Biochemist: The target is a Cro/C1-type helix-turn-helix DNA-binding protein from Rikenellaceae.

Target sequence: MLKMNISRVLALKGIDNAYTYLKKHGYKHTKAYYLSRSLTQKIDVNDLERICLKLNCTPNDLFEWTPSKPENDIDGHALQSIRRKDAAVGLVKLVQGLPVEQMDEIEKMILEKVRKTAKVKEE

Starting binder: SLERLQRELRREVRAAIRRARAGGPREPSPESFDELASILLSYLAKVSPRDRRAMLDLALAVVERNGVSTEAFLRAAIRVLREARREARRNQ

All structures and binding changes here are computed by a model, not measured.

What does E27Y+D34E do to the binder?

Structural biologist: It is predicted to bind more tightly and becomes the current lead. Neither position had a steady contact. Now Glu34, in helix 2, forms a salt bridge with target Arg8, perhaps thanks to its longer reach, while loop residue Tyr27 grazes target Asn56. The binder also shifts, bringing its Pro30 and Glu31 against the target, so neither change can claim the credit.

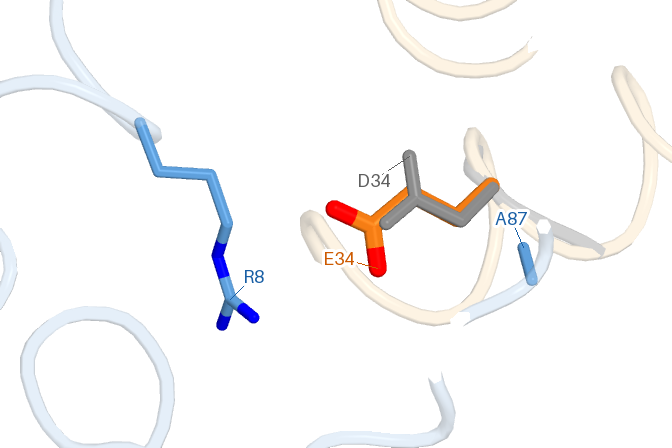
D34E near target Arg8 and Ala87, with the old binder overlaid on the new pose; the old side chain is gray, the new orange and the target's residues blue. Here and below, any dashes link polar atoms that lie close in one sampled model; the discussion ignores those that don't recur across predictions.

Biochemist: What about F33I+A45G, both in helix 2?

Structural biologist: Predicted binding is weaker. Phe33 rested on target Leu12 and Ala45 on target Leu94; Ile33 finds no steady partner and Gly45 only brushes target Leu98. The binder moves and its Pro30 loses its contacts. Both changes remove hydrophobic surface, a likely cost.

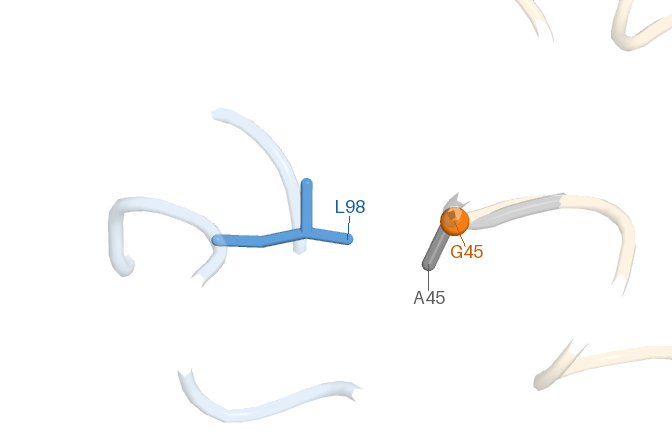
A45G near target Leu98, with the old binder overlaid on the new pose.

Biochemist: And A45I+G67R+E87R?

Structural biologist: This mutant is predicted to bind more tightly, and all three changes carry forward. Ile45 extends beyond target Leu94 to Leu98 and Met103, a greasy patch suited to a larger hydrophobic side chain. In helix 4, Arg87 keeps the old contact with target Val92 and adds a salt bridge to Asp86. Loop position 67 has no steady contact either way. The first two gains are both plausible contributors.

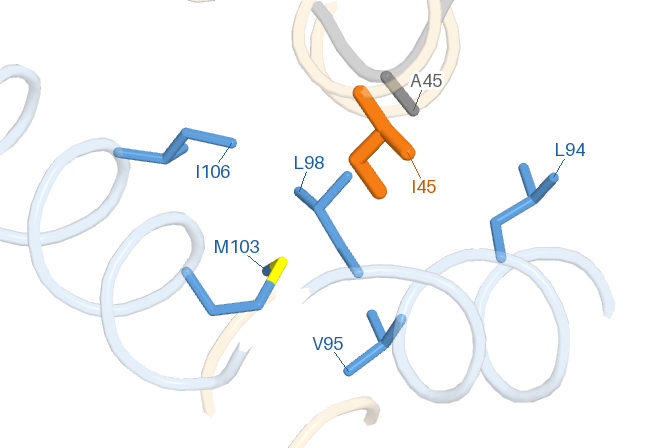
A45I among target Leu94, Val95, Leu98, Met103 and Ile106.

Biochemist: How does R26D+S38A compare?

Structural biologist: It is predicted to bind about as well, so the current lead stays. Asp26, in a loop, gives up arginine's salt bridge to target Asp61 and hydrogen bond to the Ser81 backbone. Ala38, in helix 2, lacks the hydroxyl that bonded to target Ala87's backbone. These polar links seem dispensable, perhaps because water can replace them.

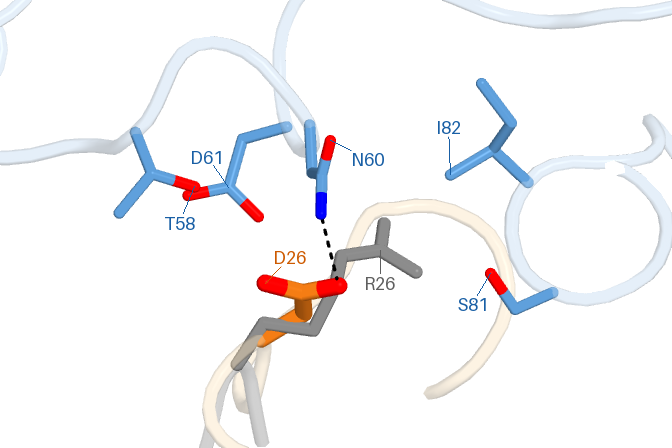
R26D near target Asp61 and Ser81.

Biochemist: What happens with E34Q+L44Y+E71D?

Structural biologist: The model has it binding more weakly. In helix 4, the shorter Asp71 loses the salt bridge to target Lys121. In helix 2, Tyr44 adds target Ile106 to leucine's partners, Met109 and Ile110, but binder Ala77 comes off Ile110. Position 34, by now only skimming target Arg8, does much the same as glutamine. The lost charge pair or crowding by the ring could be responsible.

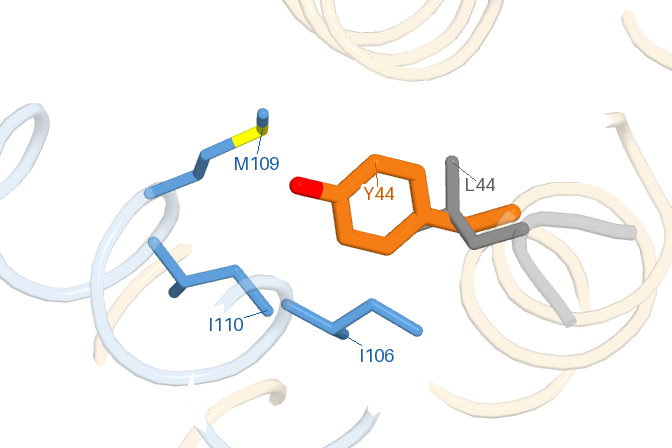
L44Y against target Ile106, Met109 and Ile110.

Biochemist: And L41Q+R82M?

Structural biologist: It is predicted to bind far more weakly, and the model cannot place it reliably. In the current lead, Leu41 of helix 2 lies against target Leu91, and Arg82 of helix 4 pairs with target Glu107. Making a hydrophobic contact polar and removing a charge partner could each hurt.

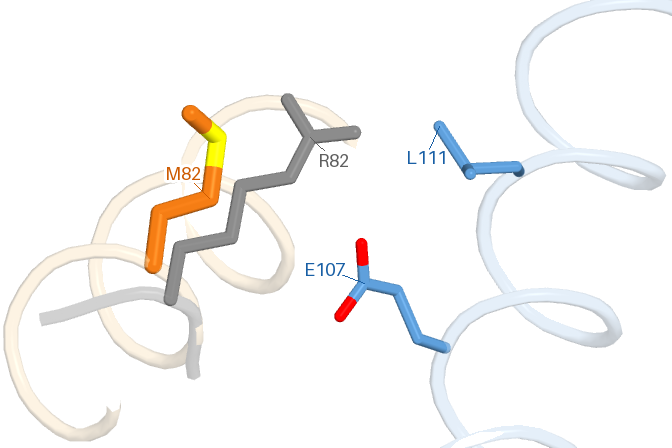
R82M near target Glu107 and Leu111, with the mutant overlaid on the earlier pose.

Biochemist: What does L41F do alone?

Structural biologist: It weakens predicted binding. The ring keeps target Leu91 and reaches Ile110, but binder Leu44 loses Ile110 and binder Ser38 loses its hydrogen bond. I infer that this site needs leucine's size and shape as well as its hydrophobicity.

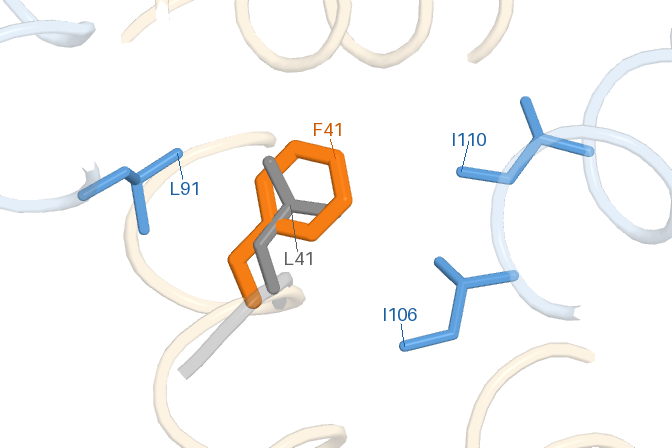
L41F beside target Leu91, Ile106 and Ile110.

Biochemist: How about R26T+L56I?

Structural biologist: Predicted binding is much weaker. Thr26 loses arginine's links, and Ile56, in helix 3, keeps target Met109 but loses Lys113. The binder shifts, moving its Leu41 from target Leu91 to Leu94. Since Arg26 was expendable earlier, I suspect Ile56, whose branch close to the backbone may fit poorly, though it isn't tested alone.

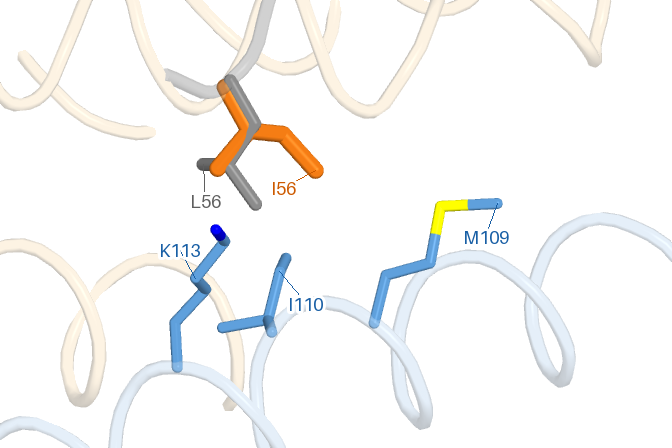
L56I near target Met109, Ile110 and Lys113, with the old binder overlaid on the new pose.

Biochemist: And R26K+P30Q+S38T?

Structural biologist: Predicted binding is essentially unchanged, and none is kept. Lys26 only grazes target Asp61. In helix 2, Gln30 retains proline's contacts with target Arg8 and Leu12 but not Asp61. Thr38 preserves the hydroxyl bond to target Ala87's backbone and touches Leu91. Modest gains and losses may cancel.

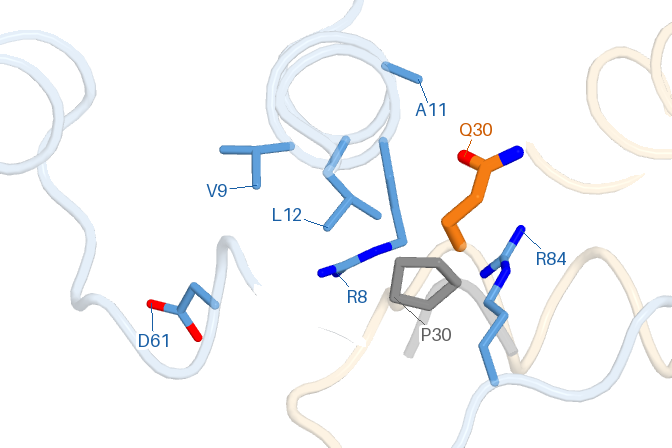
P30Q near target Arg8, Leu12 and Asp61.

Biochemist: What comes of E31Q?

Structural biologist: It is predicted to bind more tightly and becomes the current lead. This helix 2 position trades a salt bridge with target Arg8 for hydrogen bonds to the backbone of target Arg83 and Lys85, and lies against Arg84. An amide can both donate and accept hydrogen bonds, which probably suits that loop.

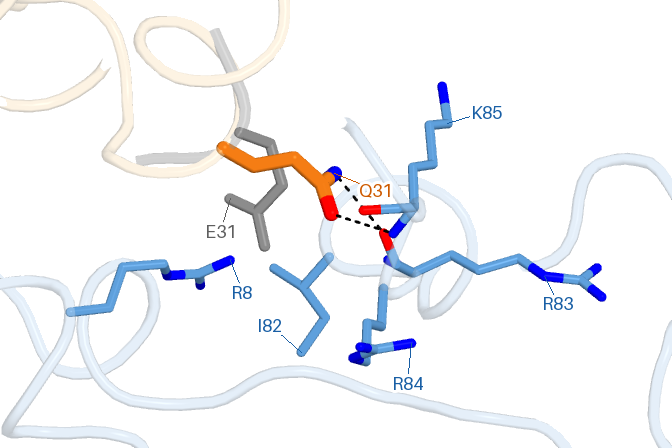
E31Q near target Arg8, Arg83, Arg84 and Lys85.

Biochemist: And R53Q, in helix 3?

Structural biologist: It is predicted to bind much as before, so Arg53 stays. Glutamine still touches target Met109. It loses the salt bridge to target Glu112 but also removes a positive charge beside Lys113, and those effects may balance.

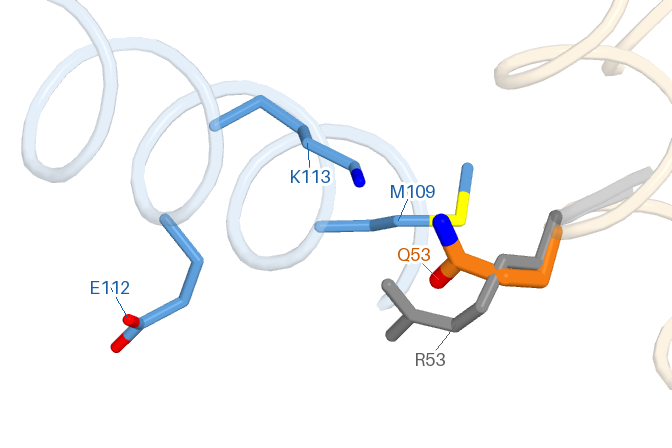
R53Q beside target Met109, Glu112 and Lys113.

Biochemist: What about P30F+S42T+I45A, all in helix 2?

Structural biologist: Weaker binding is predicted. Phe30 keeps target Arg8 and Leu12 but loses Asp61, while Thr42 firms up serine's faint contact with target Leu94. Ala45 gives up target Leu98 and Met103. That fits a preference for isoleucine there, although Phe30 may also contribute.

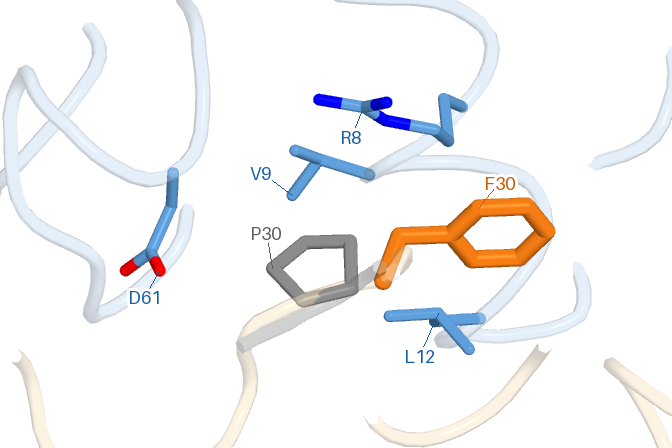
P30F near target Arg8, Leu12 and Asp61.

Biochemist: How does Q31G+R87Y fare?

Structural biologist: It is predicted to bind more weakly. Gly31 has no side chain to bond with the target's loop. Tyr87 exchanges target Asp86 and Val92 for Leu12, Ala88 and Val89, while binder Phe33 loses Leu12. The new packing apparently fails to repay these losses.

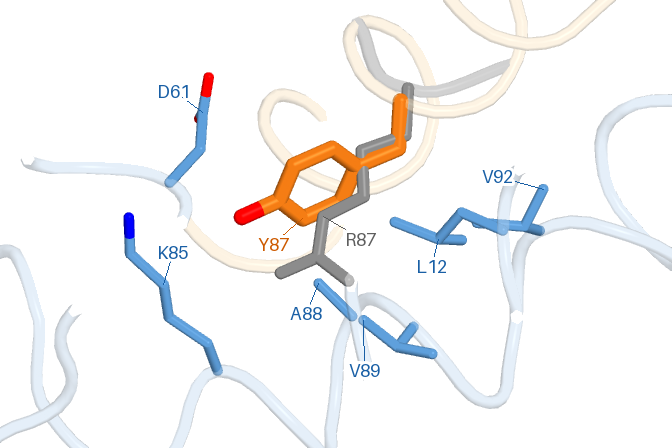
R87Y near target Leu12, Ala88, Val89 and Val92, with the old binder overlaid on the new pose.

Biochemist: And Q31W+V80L?

Structural biologist: This one is also expected to bind more weakly. Trp31 lies against target Arg8, Glu64 and Arg84 but lacks glutamine's backbone bonds. Leu80, in helix 4, adds target Leu91 to valine's partners, Ala87 and Ala88, while binder Glu83 and Leu74 lose contacts. Bulk seems a poor substitute for those bonds, though either change could be the cause.

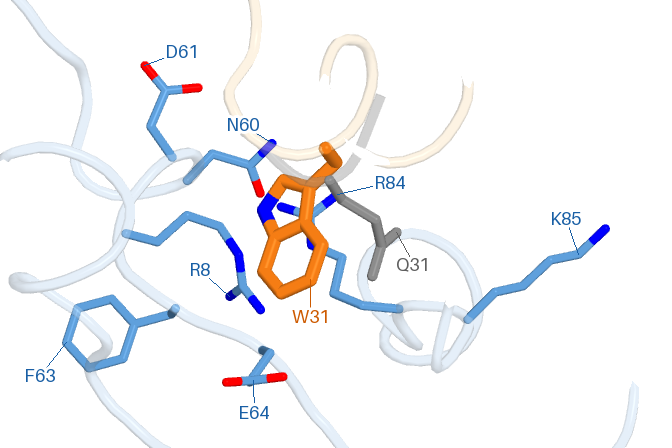
Q31W near target Arg8, Glu64, Arg84 and Lys85.

Biochemist: What does S69D+R79I do?

Structural biologist: It is predicted to bind more tightly and becomes the current lead. Loop position 69 has no steady contact before or after. In helix 4, Arg79 touched target Arg8 and Ala11; Ile79 keeps only Ala11. Binder Gln31 now bonds to Arg8 in place of the Arg83 backbone. Removing a positive charge beside Arg8 may help, but Asp69 could matter too.

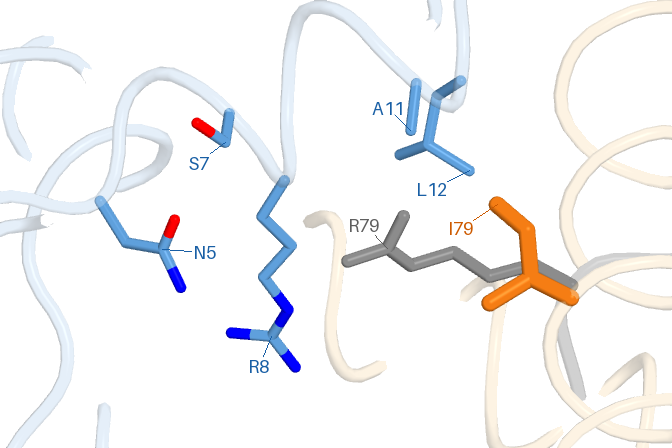
R79I near target Arg8, Ala11 and Leu12.

Biochemist: How about P30I+R52P+R53W?

Structural biologist: Predicted binding weakens. Ile30 keeps proline's partners and adds target Val9, but binder Gln31 swaps its bonds to Arg8 and Lys85 for others. Pro52 loses the hydrogen bond to target Gln102 and the contact with Ile106, and may strain helix 3. Trp53 covers target Met109, Glu112 and Lys113 but cannot form a salt bridge. Any of these could matter.

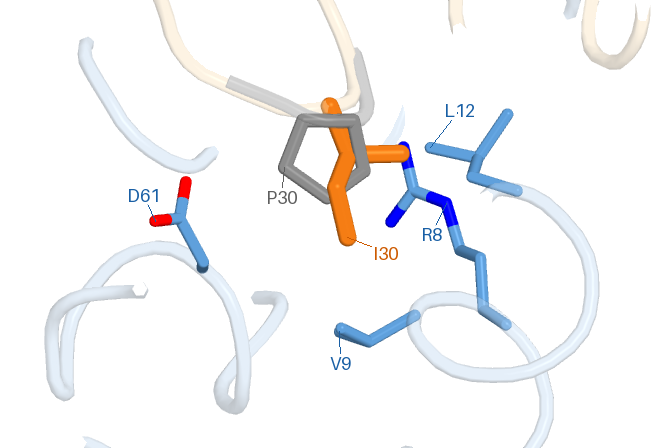
P30I near target Arg8, Val9, Leu12 and Asp61.

Biochemist: And P30L by itself?

Structural biologist: It is predicted to bind more weakly. Leucine keeps target Arg8 and Leu12 but loses Asp61; binder Gln31 loses its bond to Arg8, and Phe33 leaves Leu12. Gln30 lost Asp61 with no net cost, so that contact hardly explains it. Proline may instead help position this end of helix 2.

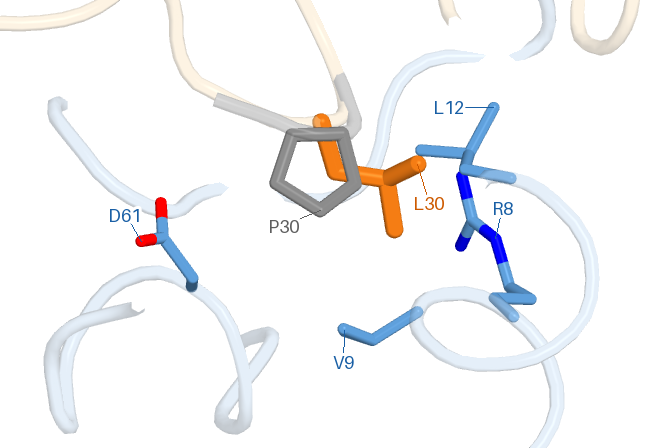
P30L near target Arg8, Leu12 and Asp61.

Biochemist: What about A84G, in helix 4?

Structural biologist: Again, the model predicts weaker binding. Alanine's methyl rested on target Leu91, whereas glycine only skims target Ala88, Val92 and Val95. Binder Gln31 also loses its bonds to Arg8 and Lys85. A small gap and a more flexible helix are plausible causes.

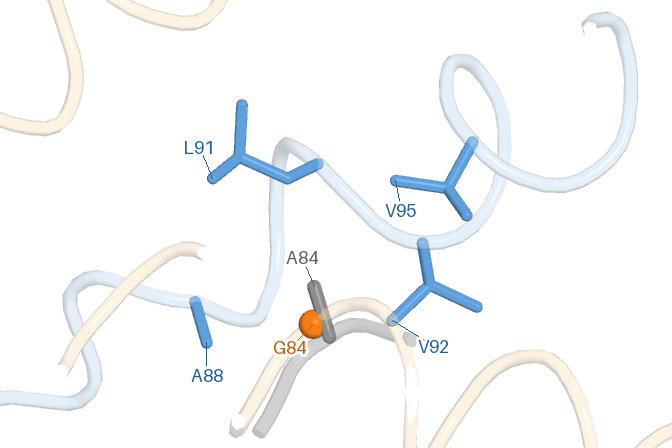
A84G near target Ala88, Leu91, Val92 and Val95.

Biochemist: Which design comes out best, and what does this target want?

Structural biologist: The current lead, carrying E27Y+E31Q+D34E+A45I+G67R+S69D+R79I+E87R, is predicted to bind far more tightly than the start, with a confidently modelled interface.

Final binder: SLERLQRELRREVRAAIRRARAGGPRYPSPQSFEELASILLSYLIKVSPRDRRAMLDLALAVVERNRVDTEAFLRAAIIVLREARRRARRNQ

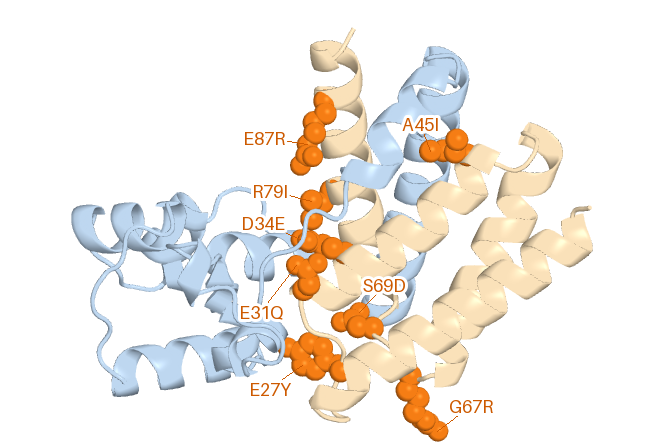
The final complex, with the target pale blue, the binder pale orange and side chains that differ from the start as orange spheres.

Structural biologist: The predictions favor well-fitted aliphatic side chains along the target's helical stretch from Leu91 to Val114: binder Leu41 and Ala84 on Leu91, Ile45 on Leu94, Leu98 and Met103, and Leu44 and Leu56 around Met109. Binder Leu74, Ile78 and Leu81 extend that surface but were never varied.

Around target Arg8 and Leu12, they favor binder Pro30, an amide at 31, Phe33, Glu34 and an uncharged residue at 79. Complementary charges line the edges: binder Glu71 with target Lys121, Arg82 with Glu107, and Arg87 with Asp86. Of these preferences, only those at 30, 31, 41 and 84 rest on single changes. Binder positions 26, 38 and 53 look more tolerant.

The predictions argue against glycine at packing positions, a ring or polar group at 41, bulky hydrophobic residues at 30 or 31, and probably isoleucine at 56. Extra contacts from a larger side chain often come at a neighbor's expense.